Client: The surface our minibinder covers is a patch of strands and loops on an HTH LytTR-type domain-containing protein from Paenibacillus sp. 598K.

Target: MHFLAVTLDAEGKSGIINVKVSDVTHLESDSPTMVAVHTSDRKYFVMGSIKYFTGVLEASGYEFFLSDKGTLVNLNYVIRVDTGLMILHLSNGKKTYYSRNKKDQLLSTLSLRGI

Starting binder: DELAEMLREIVEDGGDVEEVVRRAAEDRARGVLLYRALQRASAKVRVRAVDFAEENGLKRLLEVMELLNEEDDQ

Folding the sequences together gives this model.
């Protein structure tokens, strides 16, 4: 079980909050040095890059997928793929997206999970 | 055509996505035009358009989008 140490604001003025990695639905680039961390409840922020967190989460045994250059999605939360508009529907009712060049890899990965 | 100009705007820089979606919900043909424009729009615009349609219960538009998505998926 792992946690991310995040903040409520991108400016770092709200203090440290620990978020379980398993509660994260997706990560999204906010700036070159800041990543937005999404849960079912809200958005948080952490310093880093999508590239950095791709490696961190894979090495820690979590099943995230780089759906876009700036987006890393937790496959445990994906329930439906909209292939025409390149939208991922998440189990919390929220949506994220994937780039067209990731479509085949994404669908192949999701088919192994029964989606 | 006012809709055509609005569609061009959301593809290029976002425009007023919610107004375009509202206009596109008026009939099936407009819904198809919106869907094809969204395929060329940014991810943020695509997500916002679908969110808006769902939030406002635009059933005809959502059915058109679903049919086109199934057609493209083949």
């Amino acid at each position: 079980m792992h946690f991310l140490a995040v903040t409520l604001d991108a400016e770092g003025k709200s203090g440290i909050i620990n978020v379980k990695v398993s509660d994260v639905t997706h990560l999204e680039s906010d700036s070159p040095t800041m990543v937005a961390v999404h849960t079912s409840d809200r958005k948080y922020f952490v310093m880093g890059s999508i590239k950095y967190f791709t490696g961190v989460l894979e090495a820690s045994g979590y099943e995230f997928f780089l759906s876009d250059k700036g987006t890393l999605v937790n496959l445990n939360y994906v329930i439906r793929v909209d292939t025409g508009l390149m939208i991922l529907h998440l189990s919390n009712g929220k949506k994220t997206y994937y780039s067209r060049n990731k479509k085949d890899q994404l669908l192949s990965t999701l088919s192994l999970r029964g989606i | 055509d006012e809709l055509a100009e609005m569609l061009r705007e959301i593809v290029e820089d976002g425009g007023d996505v919610e107004e375009v979606v509202r206009r596109a919900a008026e009939d099936r043909a407009r819904g198809v035009l919106l869907y094809r424009a969204l395929q060329r729009a940014s991810a943020k615009v695509r997500v916002r358009a679908v969110d808006f349609a769902e939030e406002n219960g635009l059933k005809r538009l959502l059915e058109v989008m679903e049919l086109l998505n199934e057609e493209d998926d083949q």

Consultant: Binder helices 3, 4 and 5 lie across the target's D82 to I87 and K95 to Y97. Mutations are always in the binder, and residues numbered above 74 are always the target's. All structures and outcomes here are computed, not measured.

Client: Take L38→A + D72→F. L38 in helix 3 grazes the target's L85, and D72 in helix 5 grazes G84. How does binding favourability change?

Consultant: It is predicted to fall sharply, with no reliable pose. Such light contacts explain little.

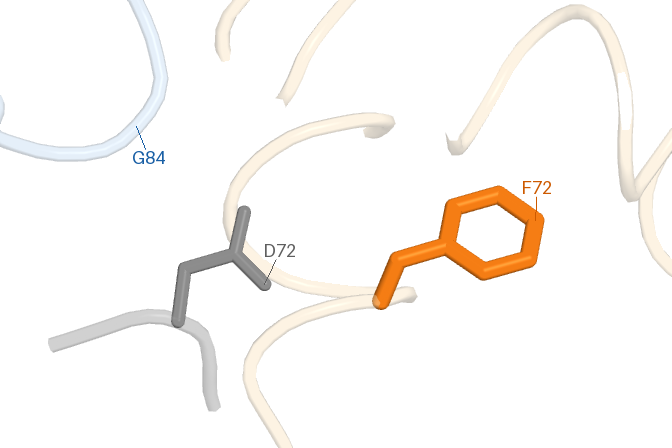
D72→F on the earlier pose near target G84, with old side chains gray, new ones orange and target residues blue. Each close-up shows one of several predicted models, with close polar atoms joined by dashes; the text counts only contacts that most of the models share.

Client: In L38→V + Q39→E + A43→S, L38 brushes L85, Q39 hydrogen-bonds to the G84 backbone, and helix 4's A43 rests on Y97. What is expected?

Consultant: Binding is likely impaired relative to the start. E39 pairs with R100 and S43 bonds to the Y97 backbone, but the pose shifts. V38, Y35 and R46 lose their packing on L85, and V50 leaves I87, which may outweigh the polar gains.

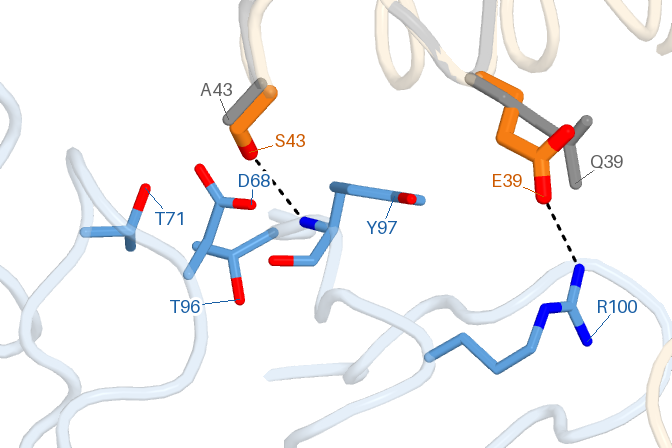
A43→S and Q39→E, with the old binder laid onto the new pose, near target T96, Y97 and R100.

Client: Does R46→I + V50→S gain or lose affinity? In helix 4, R46 bonds to the L85 backbone and packs against L85 and M86, while V50 touches I87 and K95.

Consultant: It is predicted to lose heavily, and placement becomes uncertain. Isoleucine cannot make that side-chain bond, and serine offers little nonpolar surface.

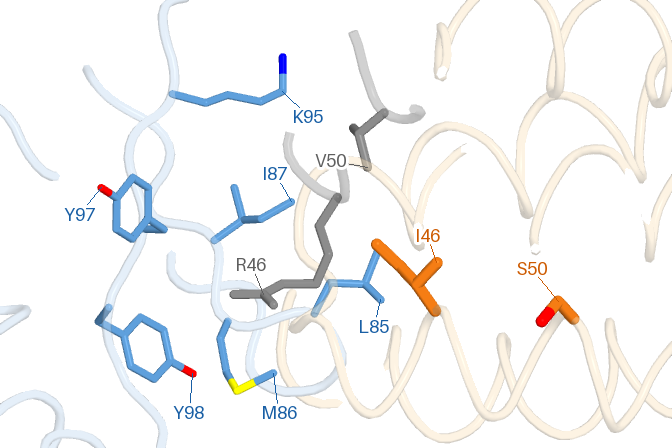
R46→I and V50→S on the earlier pose, near target L85, M86, I87 and K95.

Client: R46→L + E54→D + N69→Q changes R46, at L85 and M86; E54, salt-bridged to K95; and helix 5's N69, which touches D82 and bonds to the T83 and G84 backbone. What happens to favourability?

Consultant: It drops steeply in the prediction, without a dependable pose. Disturbing polar contacts all along the patch may be too much.

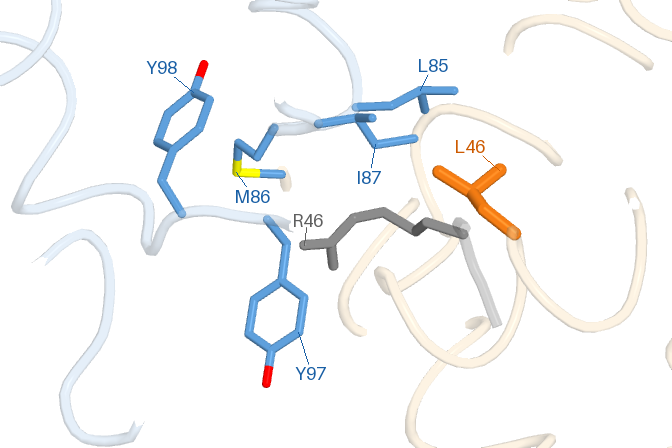
R46→L on the earlier pose, near target L85, M86 and I87.

Client: What is expected of L38→E + V47→I? L38 skims L85, and helix 4's V47 sits against I87.

Consultant: Likely weaker binding, with no trustworthy pose. A charge beside the nonpolar L85 could be costly, though the mutations are not separated here.

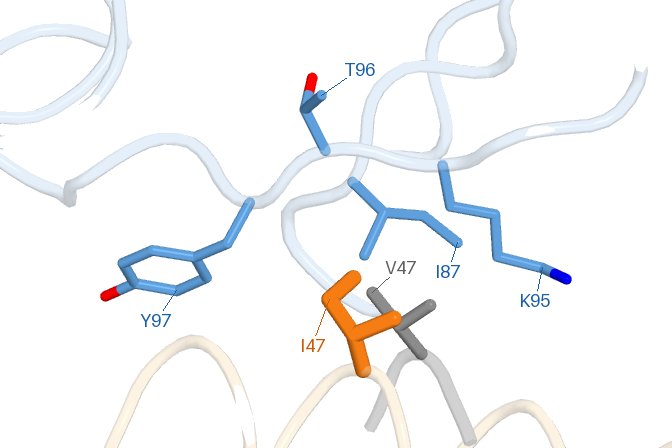
V47→I near target I87, K95, T96 and Y97.

Client: Is E54→D + N69→Y likely to gain or lose? E54 pairs with K95, and N69 lies along D82 to G84.

Consultant: A large loss is predicted, and no pose is convincing. Aspartate may fall short of K95, or tyrosine may crowd the loop.

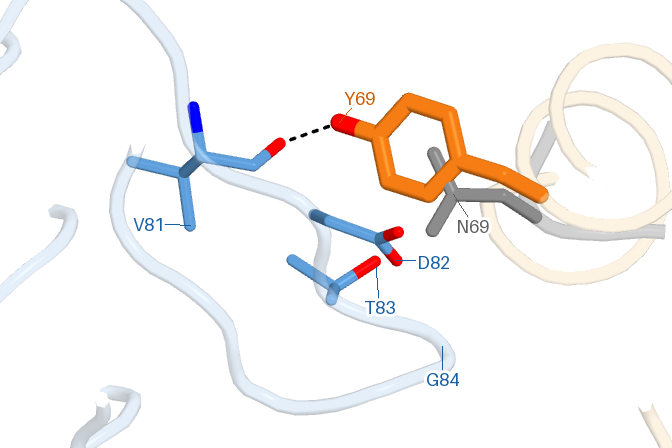
N69→Y near target D82, T83 and G84.

Client: How does Y35→N + R46→L + V47→L affect favourability? Helix 3's Y35 covers G84 and L85, R46 holds L85 and M86, and V47 meets I87.

Consultant: It is predicted to go far down, leaving the pose unresolved. Losing both an aromatic ring and a backbone bond plausibly loosens the hold on L85.

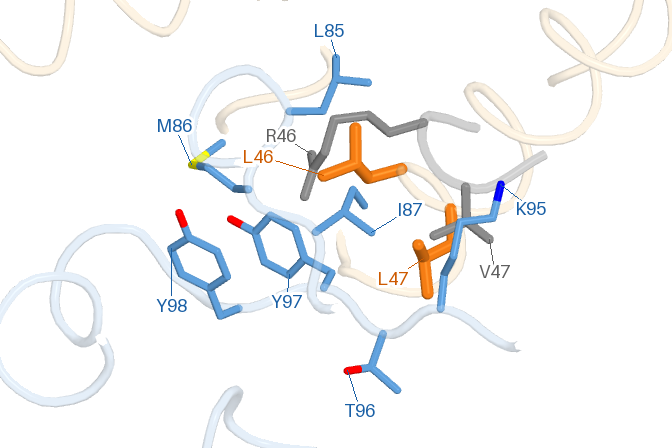
V47→L and R46→L near target L85, M86, I87 and Y97.

Client: What is the outlook for A43→L + R46→A + V47→Y? These positions contact Y97, L85 with M86, and I87, respectively.

Consultant: Binding is likely much impaired, with no credible placement. Added bulk may obstruct helix 4 just as it loses its arginine.

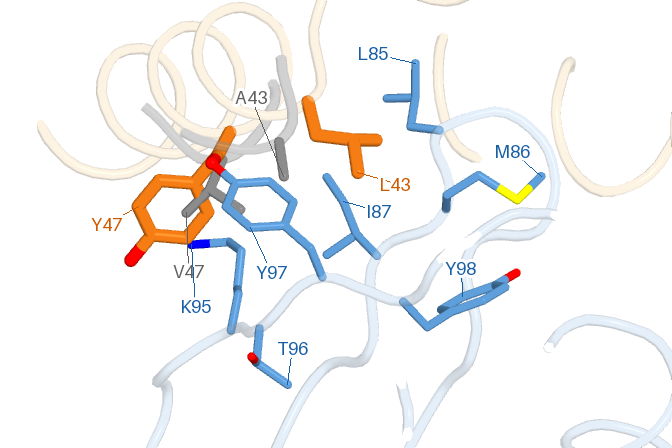
V47→Y and A43→L near target I87, K95, T96 and Y97.

Client: Does Y35→F + K44→R gain or lose? Y35 lies on G84 and L85, while helix 4's K44 has no lasting target contact.

Consultant: It is predicted to gain greatly and becomes the best design so far. F35 keeps that packing, and R44 stays clear. N69 now bonds to the L85 backbone, D72 packs against G84, and D73 against T83. Dropping the hydroxyl may let the loop settle closer, but neither mutation is isolated.

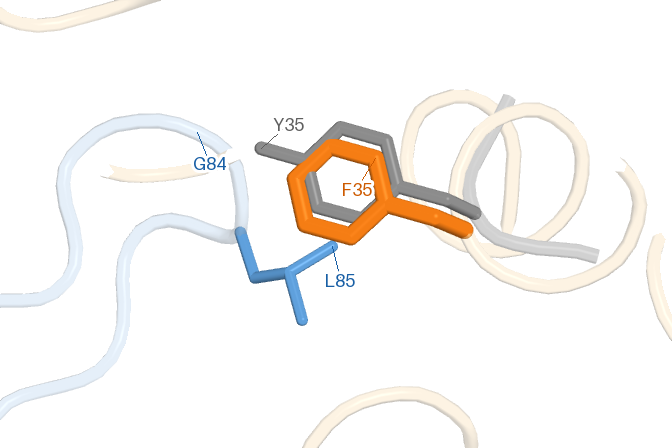
Y35→F near target G84 and L85.

Client: On that design, how does N69→S + E70→A affect favourability? N69 touches D82 and bonds to the G84 and L85 backbone; E70 makes no regular contact.

Consultant: It is predicted to be about unchanged, so neither is kept. S69 bonds to D82 and the G84 backbone, perhaps offsetting the lost L85 bond and D72 packing. A70 stays off the target.

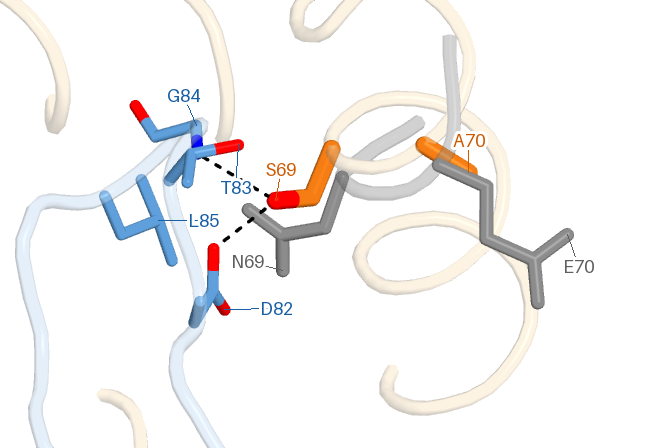
N69→S and E70→A near target D82, T83, G84 and L85.

Client: What is expected of A43→G + R46→Q + D51→H? A43 meets Y97, R46 holds L85 and M86, and helix 4's D51 salt-bridges to K95.

Consultant: Binding is likely far weaker than for the best design so far. G43 hardly reaches Y97, and H51 lets go of K95. Q46 packs against L85 and I87, with its backbone bond moved to M86. The lost charge pair and glycine's poor helix propensity could both contribute.

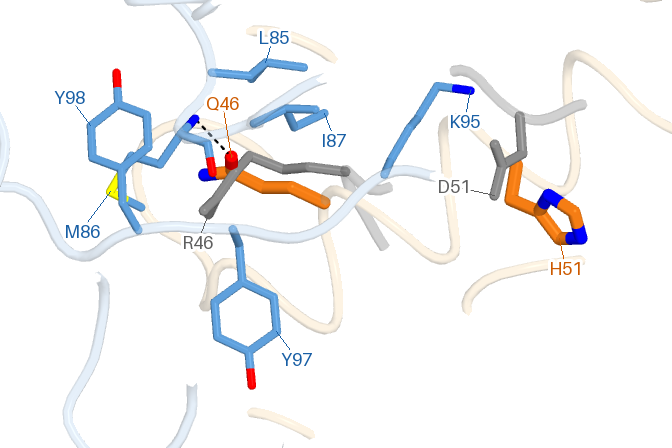
R46→Q and D51→H near target L85, M86, I87 and K95.

Client: Does Q39→R + V47→R + D51→E gain or lose? Q39 bonds to G84 and, through backbone, R100. V47 lightly touches I87 and K95 to Y97, and D51 pairs with K95.

Consultant: It likely loses affinity. R39 bonds to the T83 and G84 backbone, and R47 pairs with the target's E28 and lies on Y97. However, E51 loses K95, and V50 trades I87 and K95 for Y97. The new contacts apparently do not compensate.

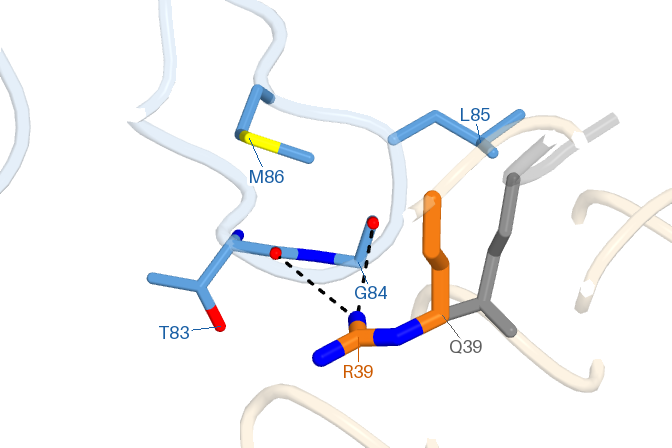
Q39→R near target T83, G84 and L85.

Client: How does favourability respond to V47→I + N69→S? V47 skims I87 and K95 to Y97, and N69 contacts D82, G84 and L85.

Consultant: It goes up in the prediction, and both are carried forward. I47 packs against I87, K95, T96 and Y97, while S69 bonds to D82 and D72 leaves G84. Since S69 was neutral alongside A70, isoleucine's extra carbon is the likelier cause. Its earlier loss may reflect E38 or the different background.

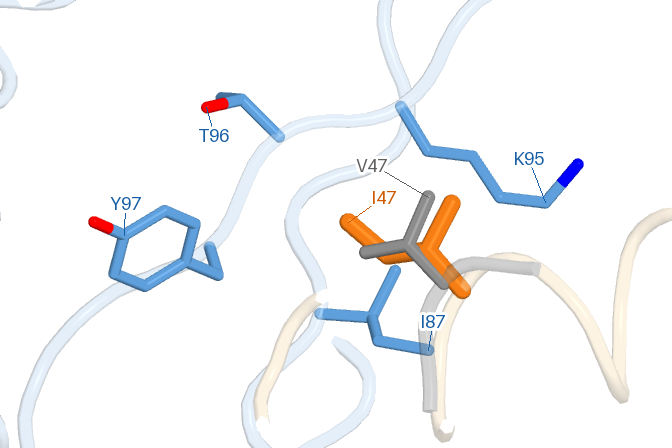
V47→I near target I87, K95, T96 and Y97.

Client: What is the forecast for R46→Q + D73→E? R46 bonds to the L85 backbone and touches M86; helix 5's D73 bonds to and touches T83.

Consultant: Binding is likely greatly impaired against the best design so far. E73 keeps T83, S69 gains a G84 backbone bond, and Q46 again bonds to M86 instead of L85. The contacts hardly explain the size of the drop, though every design replacing R46 has fared badly.

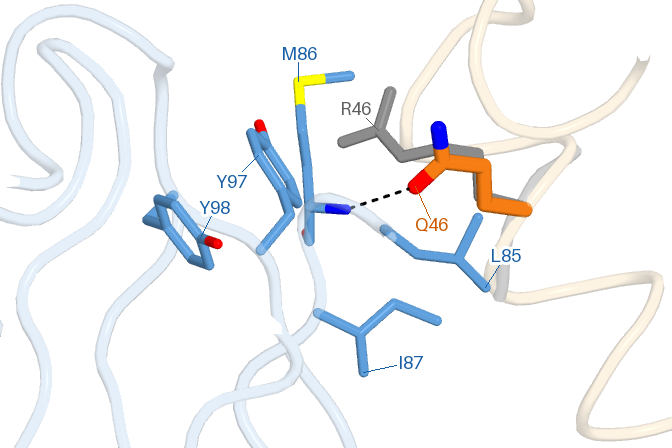
R46→Q near target L85, M86 and I87.

Client: Is L3→F + M65→F + L67→E likely to gain or lose? L3 is in helix 1, the others are in helix 5, and none steadily touches the target.

Consultant: It likely gains affinity, and all three are kept. F65 reaches L85 and L38 now packs there too, although S69 releases D82. F3 and E67 remain off the target. Fuller burial of L85 is a plausible reason.

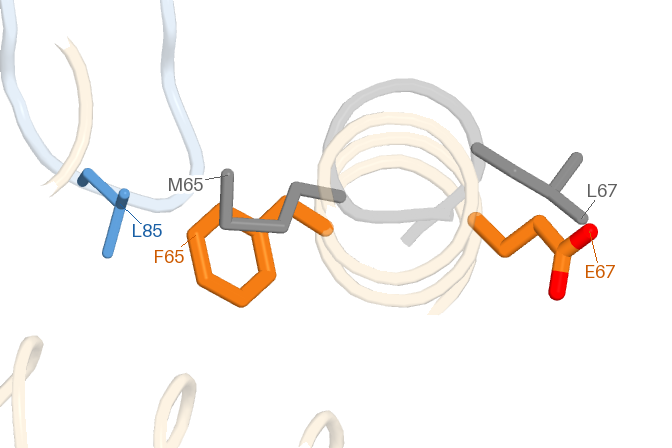
M65→F and L67→E with target L85.

Client: What does F35→L + I47→L do to favourability? F35 covers G84 and L85; I47 contacts I87 and K95 to Y97.

Consultant: It is predicted to fall a long way. L35 keeps L85 but loses G84, and L47 loses Y97. Shape appears to matter here as well as hydrophobicity.

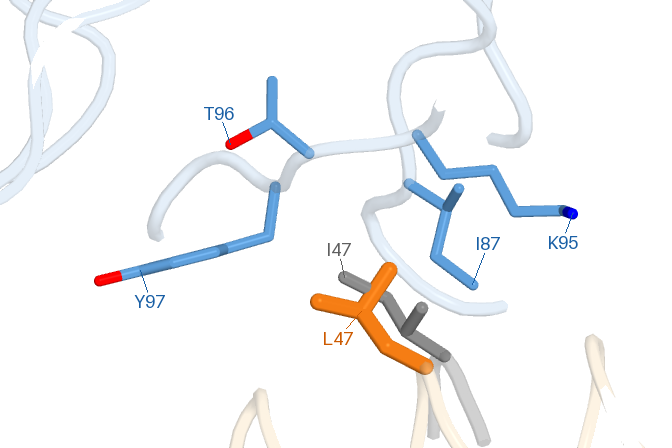
I47→L near target I87, K95, T96 and Y97.

Client: Which design is best overall?

Consultant: The one with L3→F + Y35→F + K44→R + V47→I + M65→F + L67→E + N69→S. It is predicted to bind far better than the start, with a confidently modelled interface.

Final binder: DEFAEMLREIVEDGGDVEEVVRRAAEDRARGVLLFRALQRASARVRIRAVDFAEENGLKRLLEVFEELSEEDDQ

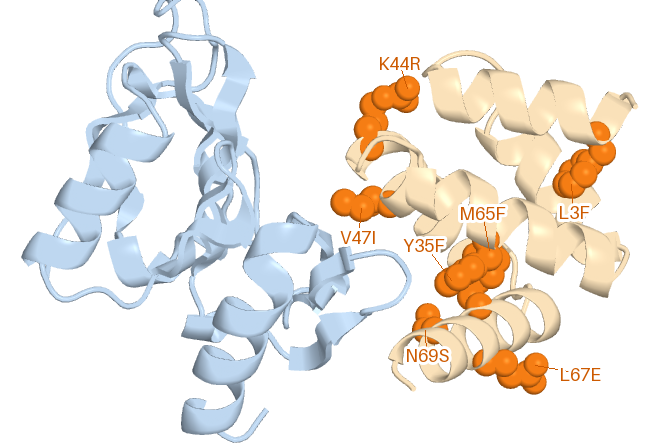
The final complex, with the target pale blue, the binder pale orange and changed side chains as orange spheres.

Client: What does this target want from a binder?

Consultant: The predictions favor nonpolar cover on its G84–L85 loop, from F35, L38 and F65, with Q39, R46 and S69 bonding to the loop's backbone. Along the strands they favor small A43 against Y97, and beta-branched I47 and V50 over I87. Acidic D51 and E54 pair with K95, while D73 engages T83 and K103.

They disfavor replacing R46, breaking the K95 salt bridges, shrinking or charging position 38, losing the ring at 35, leucine or bulkier residues at 47, and enlarging 69. Because the mutations come in groups, each preference remains an inference.